# An antibody Fv against a PIN-family toxin

This site posed a problem of mixed chemistry: exposed hydrophobic side chains lay among acidic and basic ones, and a binder had to cover the former without stranding a charge. The target was a putative PIN-family toxin component of a Mucilaginibacter toxin-antitoxin system, possibly a single domain of it. All structures and binding effects here were predicted by computation, not observed in experiments.

Target sequence: MTIVLDCNIWLSLAISRQTNFLYQLQKSGINVATCQDLFEELSNVLSRSKFKKYFSDVDIKNLLDIYNLITNTYHISKIERVVSDKKDNYLFALSKMAKADYFITGDKLLLQVNKYELTLMVTLSDFKKIVAANF

Starting Fv: VH: EVQLQQSGAELVKPGSSVKISCKTSGDTSTNLRMNWVKQSHGKSLEWIGNINPGTGNTRYNQKFKGKATLTVDKSSSTAYIQLNSLTSEDSAVYYCARLGTRGPGGPPSGFAYWGQGTTLTVSS VL: DIVMTQSPASLSASVGDTVTITCRASEFVDILLTWYQQKQGGSPQLLVYAIKFLADAVPSRFSGSGSGTQFSLKINRLQPEDFGTYYCQHFASLPTAFGGGTKLEIK

Numbering runs sequentially along each chain. Binder residues are marked VH or VL, and unmarked ones belong to the target. Each design was built on and compared with the reference, the best design up to that point.

## The C-terminal helix and its surroundings

The first design combined VH N52→V + VL L32→F + VL Y49→S + VL F91→L. VH N52 had grazed F135, VL L32 had rested on D126, K129 and I130, VL Y49 had hydrogen-bonded to K115, and VL F91 had no consistent contact. It was a far poorer predicted binder. No reliable pose emerged, so the damage could not be located.

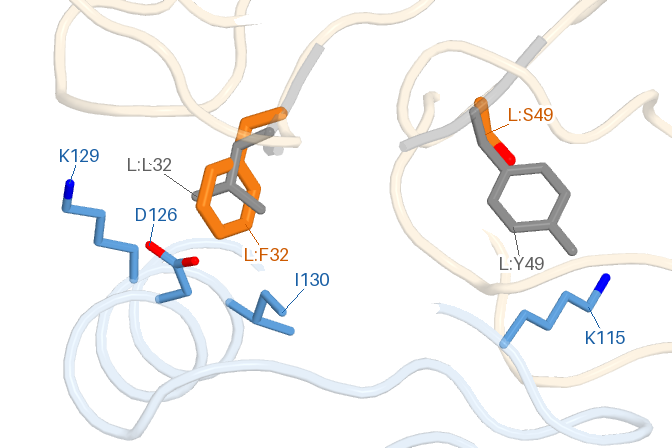
VL L32→F and VL Y49→S with K115, D126, K129 and I130; old side chains are gray, new ones orange and target residues blue. Only one of the repeated predictions is pictured each time, with dashes for its possible hydrogen bonds; only those that persist from model to model count as bonds in the text.

Next came VH R59→F + VL D30→E + VL Y49→H + VL L94→F. The original residues had, respectively, bonded to the A132 backbone, pressed against the like-charged D126, bonded to K115 and covered A133. This too was a much poorer predicted binder, with no dependable pose. Phenylalanine could not reproduce the arginine's hydrogen bond and glutamate kept the negative charge, but neither was tested alone.

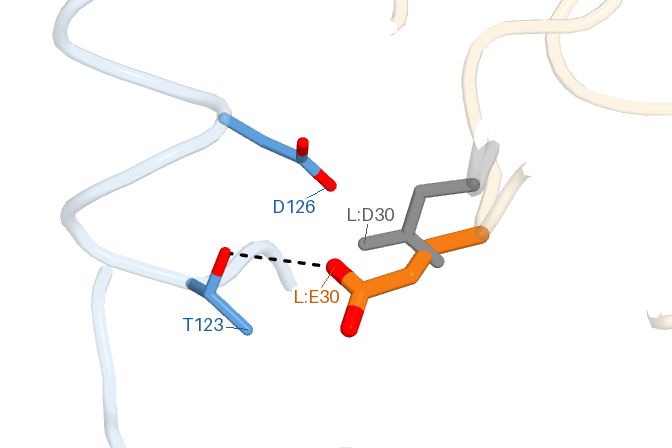
VL D30→E with T123 and D126.

VL D30→S + VL T96→L changed that same aspartate beside D126, along with a threonine that made no regular contact. The result was a better predicted binder and became the reference. VL S30 hydrogen-bonded to D126, while VL L96 brushed A133 and VL L94 lost its packing there. Trading repulsion for a hydrogen bond was the likely benefit, although the substitutions were not separated.

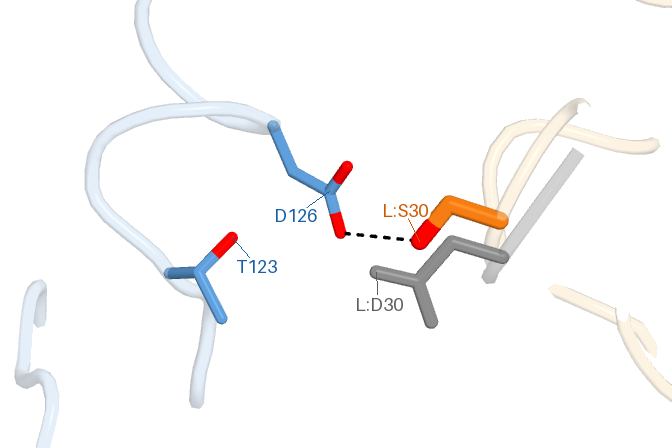
VL D30→S with T123 and D126.

VH R33→M + VH R102→H + VL S30→G + VL L32→F followed. VH R33 had gripped N134 and F135 through packing and backbone hydrogen bonds, VH R102 had bonded to the K99 backbone, VL S30 had bonded to D126, and VL L32 had lain on the helix. A far poorer predicted binder resulted, without a trustworthy pose. Removing several hydrogen-bond donors at once may have been too costly.

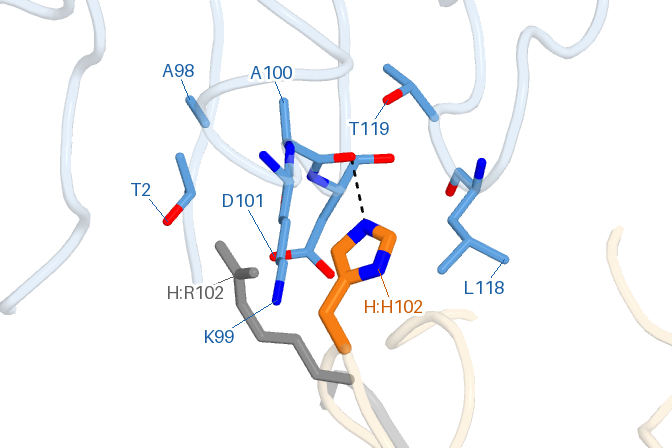
VH R102→H with K99, A100, D101, L118 and T119.

In VH P108→S + VL L32→K, the proline had packed against D101 and Y102 and made a backbone hydrogen bond to Y102; the leucine had covered D126, K129 and I130. The pair made a much poorer predicted binder, and its placement was uncertain. A lysine beside K129 and I130 might have brought repulsion and buried charge, and serine might have loosened CDR-H3.

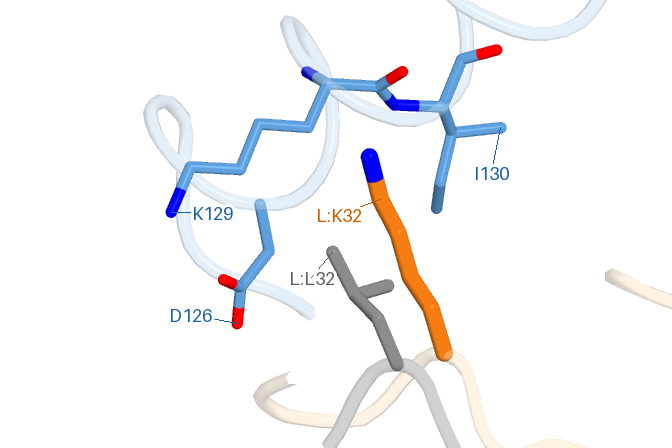
VL L32→K with D126, K129 and I130.

## The M121 strand and neighbouring surfaces

VH L99→P + VL I31→K replaced a leucine lying on N134 and an isoleucine that only skimmed L120, V122 and D126. This was a better predicted binder and took over as the reference. VH P99 still met N134, VL K31 hydrogen-bonded to N114 and the M121 backbone, and VL F91 settled on A133. Lysine's reach and terminal amine probably suited these polar groups, though the proline may have contributed.

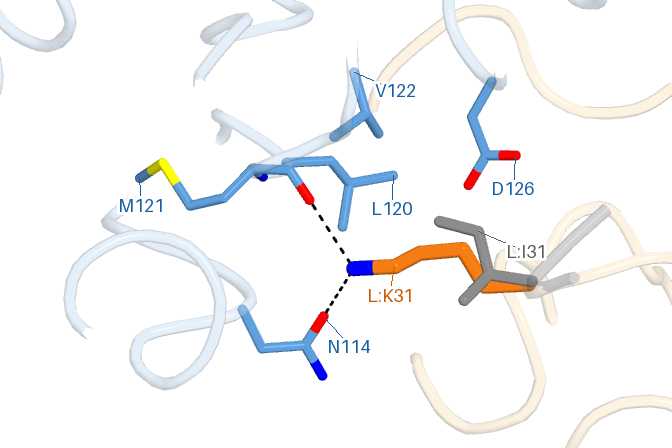
VL I31→K with N114, L120, M121, V122 and D126.

VH N31→Q + VL K31→R altered that lysine and an asparagine that had bonded to the S28 backbone and packed on S28 and F135. The design was a poorer predicted binder. VL R31 kept both of the lysine's hydrogen-bond partners, whereas VH Q31 lost its backbone bond and lay against S28, G29 and F135. Either the missing bond or the bulkier arginine could have been responsible.

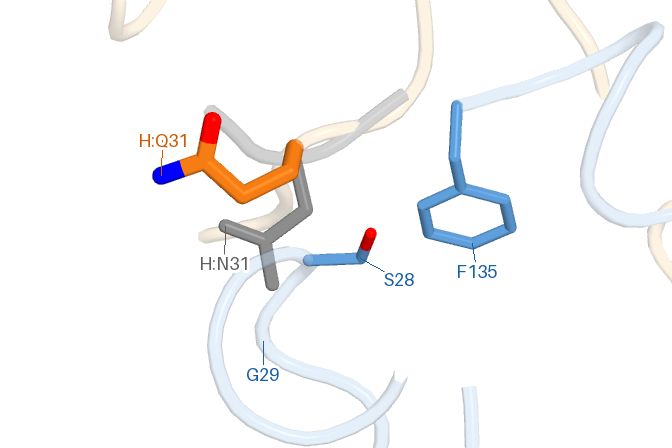
VH N31→Q with S28, G29 and F135.

Before VH T101→R + VL L32→I, the threonine had just reached D101 and the leucine had sat on K129 and I130. The combination proved a far poorer predicted binder. VH R101 only grazed M1, and VL I32 held I130 but not K129, although VH R59 gained packing on A132. Isoleucine branches closer to the backbone and may have fitted the helix less well.

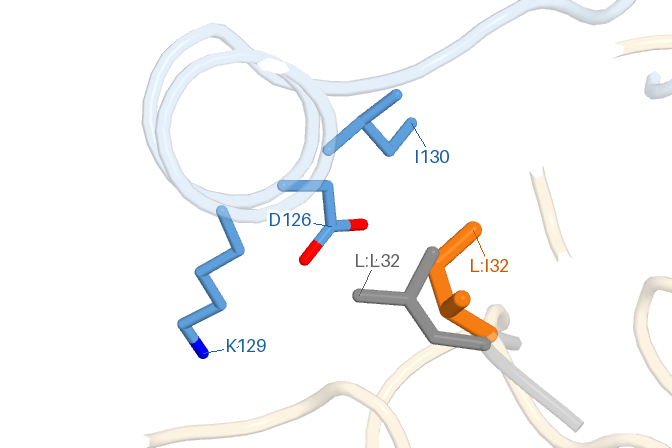
VL L32→I with D126, K129 and I130.

VH S109→P + VL S30→H exchanged two serines, the first lightly touching Y102 and the second bonded to D126. This gave a poorer predicted binder. VH P109 still brushed Y102, but VL H30 leaned on D126 without a hydrogen bond, and packing on S28, L120 and A133 disappeared elsewhere. The ring was perhaps too large to position a donor as serine had.

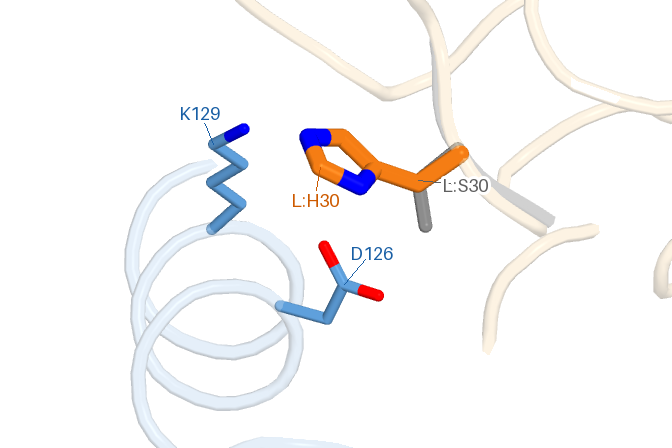
VL S30→H with D126 and K129.

VH R59→T + VL L32→I changed the arginine bonded to the A132 backbone and the leucine on K129 and I130. It was a far poorer predicted binder. VH T59 made no lasting contact, presumably being too short, VL I32 again missed K129, and VH P107 left L120. The repeated result cast suspicion on isoleucine without isolating it.

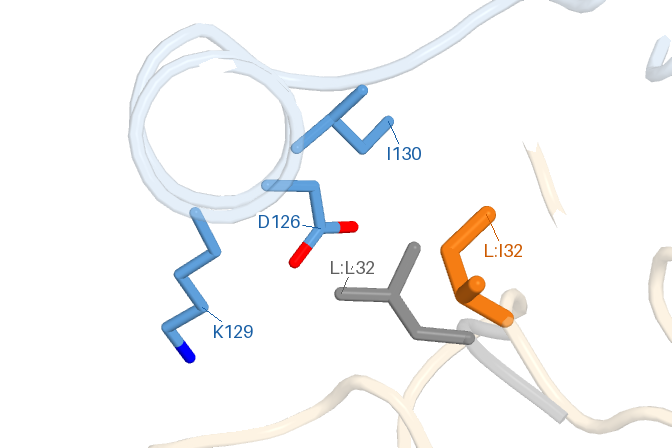
VL L32→I with D126, K129 and I130.

## The CDR-H3 footprint and the VL contacts beside it

VH N31→Q + VH P104→D revisited the asparagine on S28 and F135, this time with a proline that had no persistent target contact. A better predicted binder emerged and became the reference. VH Q31 packed only on S28, and VH D104 stayed off the target. Elsewhere in CDR-H3, VH T101 met M1, VH R102 gained hydrogen bonds to D101 and T119, and VH P107 left D101, Y102 and L120. Replacing the proline may have let the loop resettle. Since glutamine was tolerated here, VL K31→R looked the likelier cause of the earlier loss.

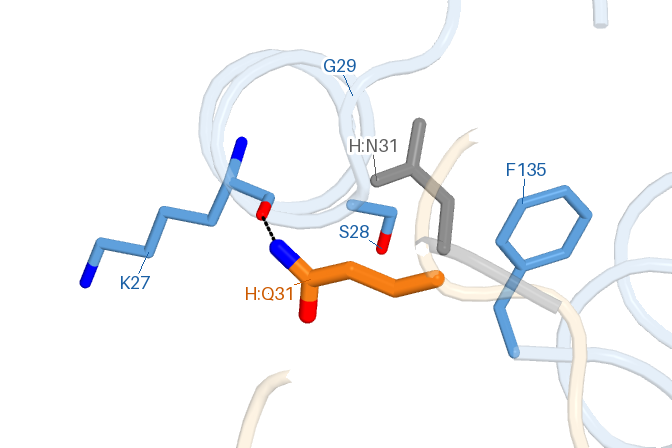
VH N31→Q with K27, S28, G29 and F135.

VL L32→F + VL F91→L swapped the leucine on K129 and I130 with a phenylalanine that skimmed K129, I130 and A133. The swap was a much poorer predicted binder. VL F32 packed on D126 and I130 but missed K129, and VL L91 lost steady contact. New packing on A132 and A133 came with losses at T119 and L120. As with isoleucine, the trouble may have been shape rather than hydrophobicity.

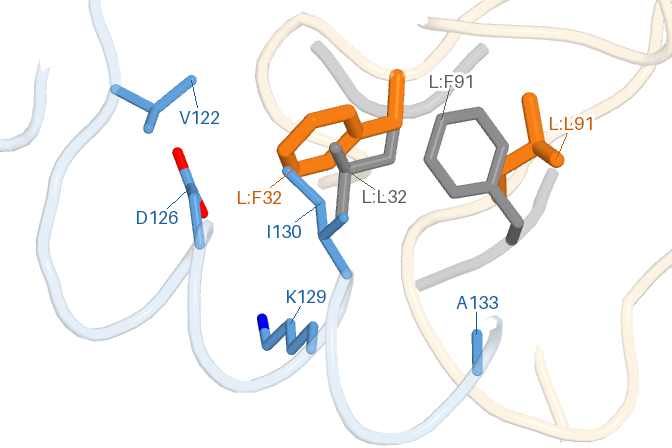
VL L32→F and VL F91→L with D126, K129, I130 and A133.

Then came VH G103→S + VH S109→G + VL K52→R + VL F53→N. VH G103 had no regular contact, VH S109 had brushed Y102 and L120, VL K52 had grazed N114, and VL F53 had covered N114, K115 and L120. Together they made a better predicted binder, the new reference. VH G109 formed a backbone hydrogen bond to Y102 and VL N53 bonded to N114, while VH S103 and VL R52 only touched M1 and N114, respectively. VH R102 traded K99, A100 and T119 for the L118 backbone, nearing the like-charged K115. Glycine's flexibility and the amide pairing were plausible gains, but neither could be singled out.

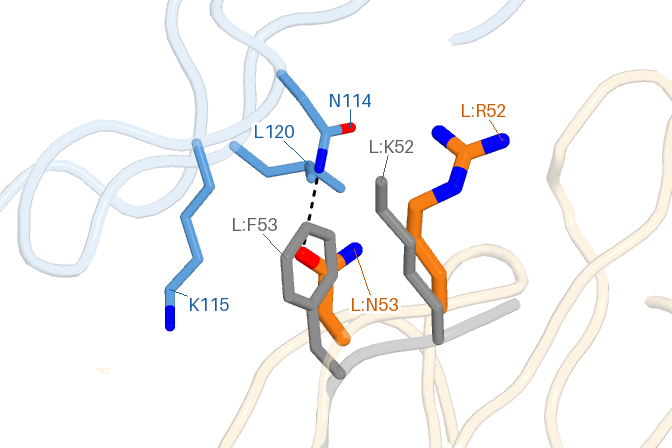
VL F53→N and VL K52→R with N114, K115 and L120.

VH T101→F + VH P108→L enlarged residues that had packed on M1 and Y102, respectively. The design was a poorer predicted binder. Both contacts survived, VH L108 added I130 and a backbone bond to Y102, and VL Y49 bonded to K115. However, VH R102 lost its D101 packing and L118 bond, suggesting that the extra bulk or the missing proline had displaced the loop.

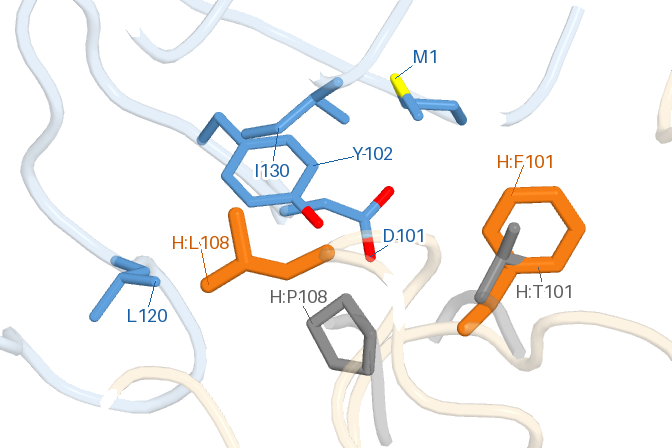
VH P108→L and VH T101→F with M1, D101, Y102, L120 and I130, with the old binder laid onto the new pose.

VL I51→A + VL F91→Y changed an isoleucine lacking steady contact and a phenylalanine at the fringe of K129 and A133. It was neither a better nor a poorer predicted binder to any clear degree, so the reference stood. VL A51 stayed off the target, VL Y91 packed on I130 and VL R52 on N114, while VL K31 left V122. These small shifts may have cancelled.

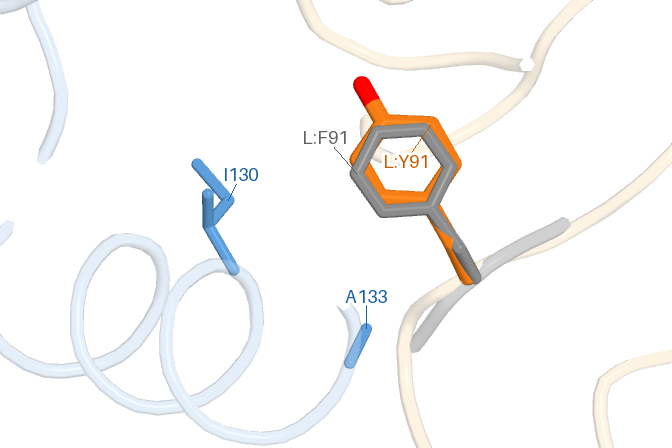
VL F91→Y with I130 and A133.

## The interface as a whole

The best design was the reference that introduced VH G109 and VL N53. It was a far better predicted binder than the start, with a confidently modelled interface.

Final Fv: VH: EVQLQQSGAELVKPGSSVKISCKTSGDTSTQLRMNWVKQSHGKSLEWIGNINPGTGNTRYNQKFKGKATLTVDKSSSTAYIQLNSLTSEDSAVYYCARPGTRSDGGPPGGFAYWGQGTTLTVSS VL: DIVMTQSPASLSASVGDTVTITCRASEFVSKLLTWYQQKQGGSPQLLVYAIRNLADAVPSRFSGSGSGTQFSLKINRLQPEDFGTYYCQHFASLPLAFGGGTKLEIK

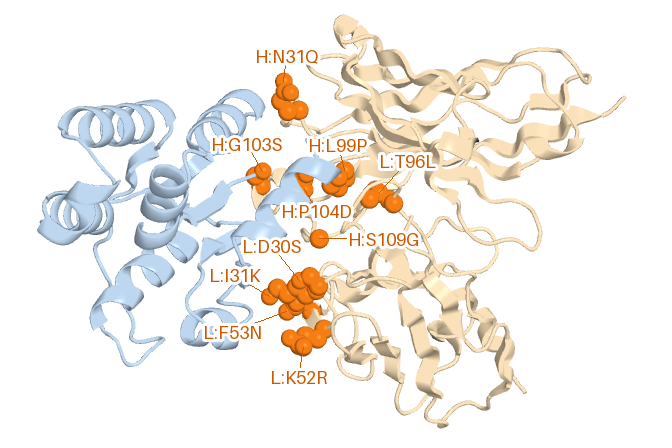
The final complex, with the target pale blue, the binder pale orange and side chains that differ from the start as orange spheres.

The predictions favored hydrogen bonds to exposed target backbone. VH R33, VH N50 and VH R59 held the stretch from A132 to F135, with VH L32 and VH P99 packing alongside, and VH R102 reached D101 and L118. At Y102 they favored compact residues, VH P108 and VH G109.

On the VL side they favored a small neutral donor at position 30 for D126, lysine at 31 for the M121 backbone, leucine at 32 across K129 and I130, and an amide at 53 for N114. Because substitutions always came in groups, these preferences remained inferences. The predictions argued against an acid facing D126, shortening VH R59, adding bulk at VH 101 and VH 108 and, most consistently, replacing VL L32: every design that did so was a far poorer predicted binder.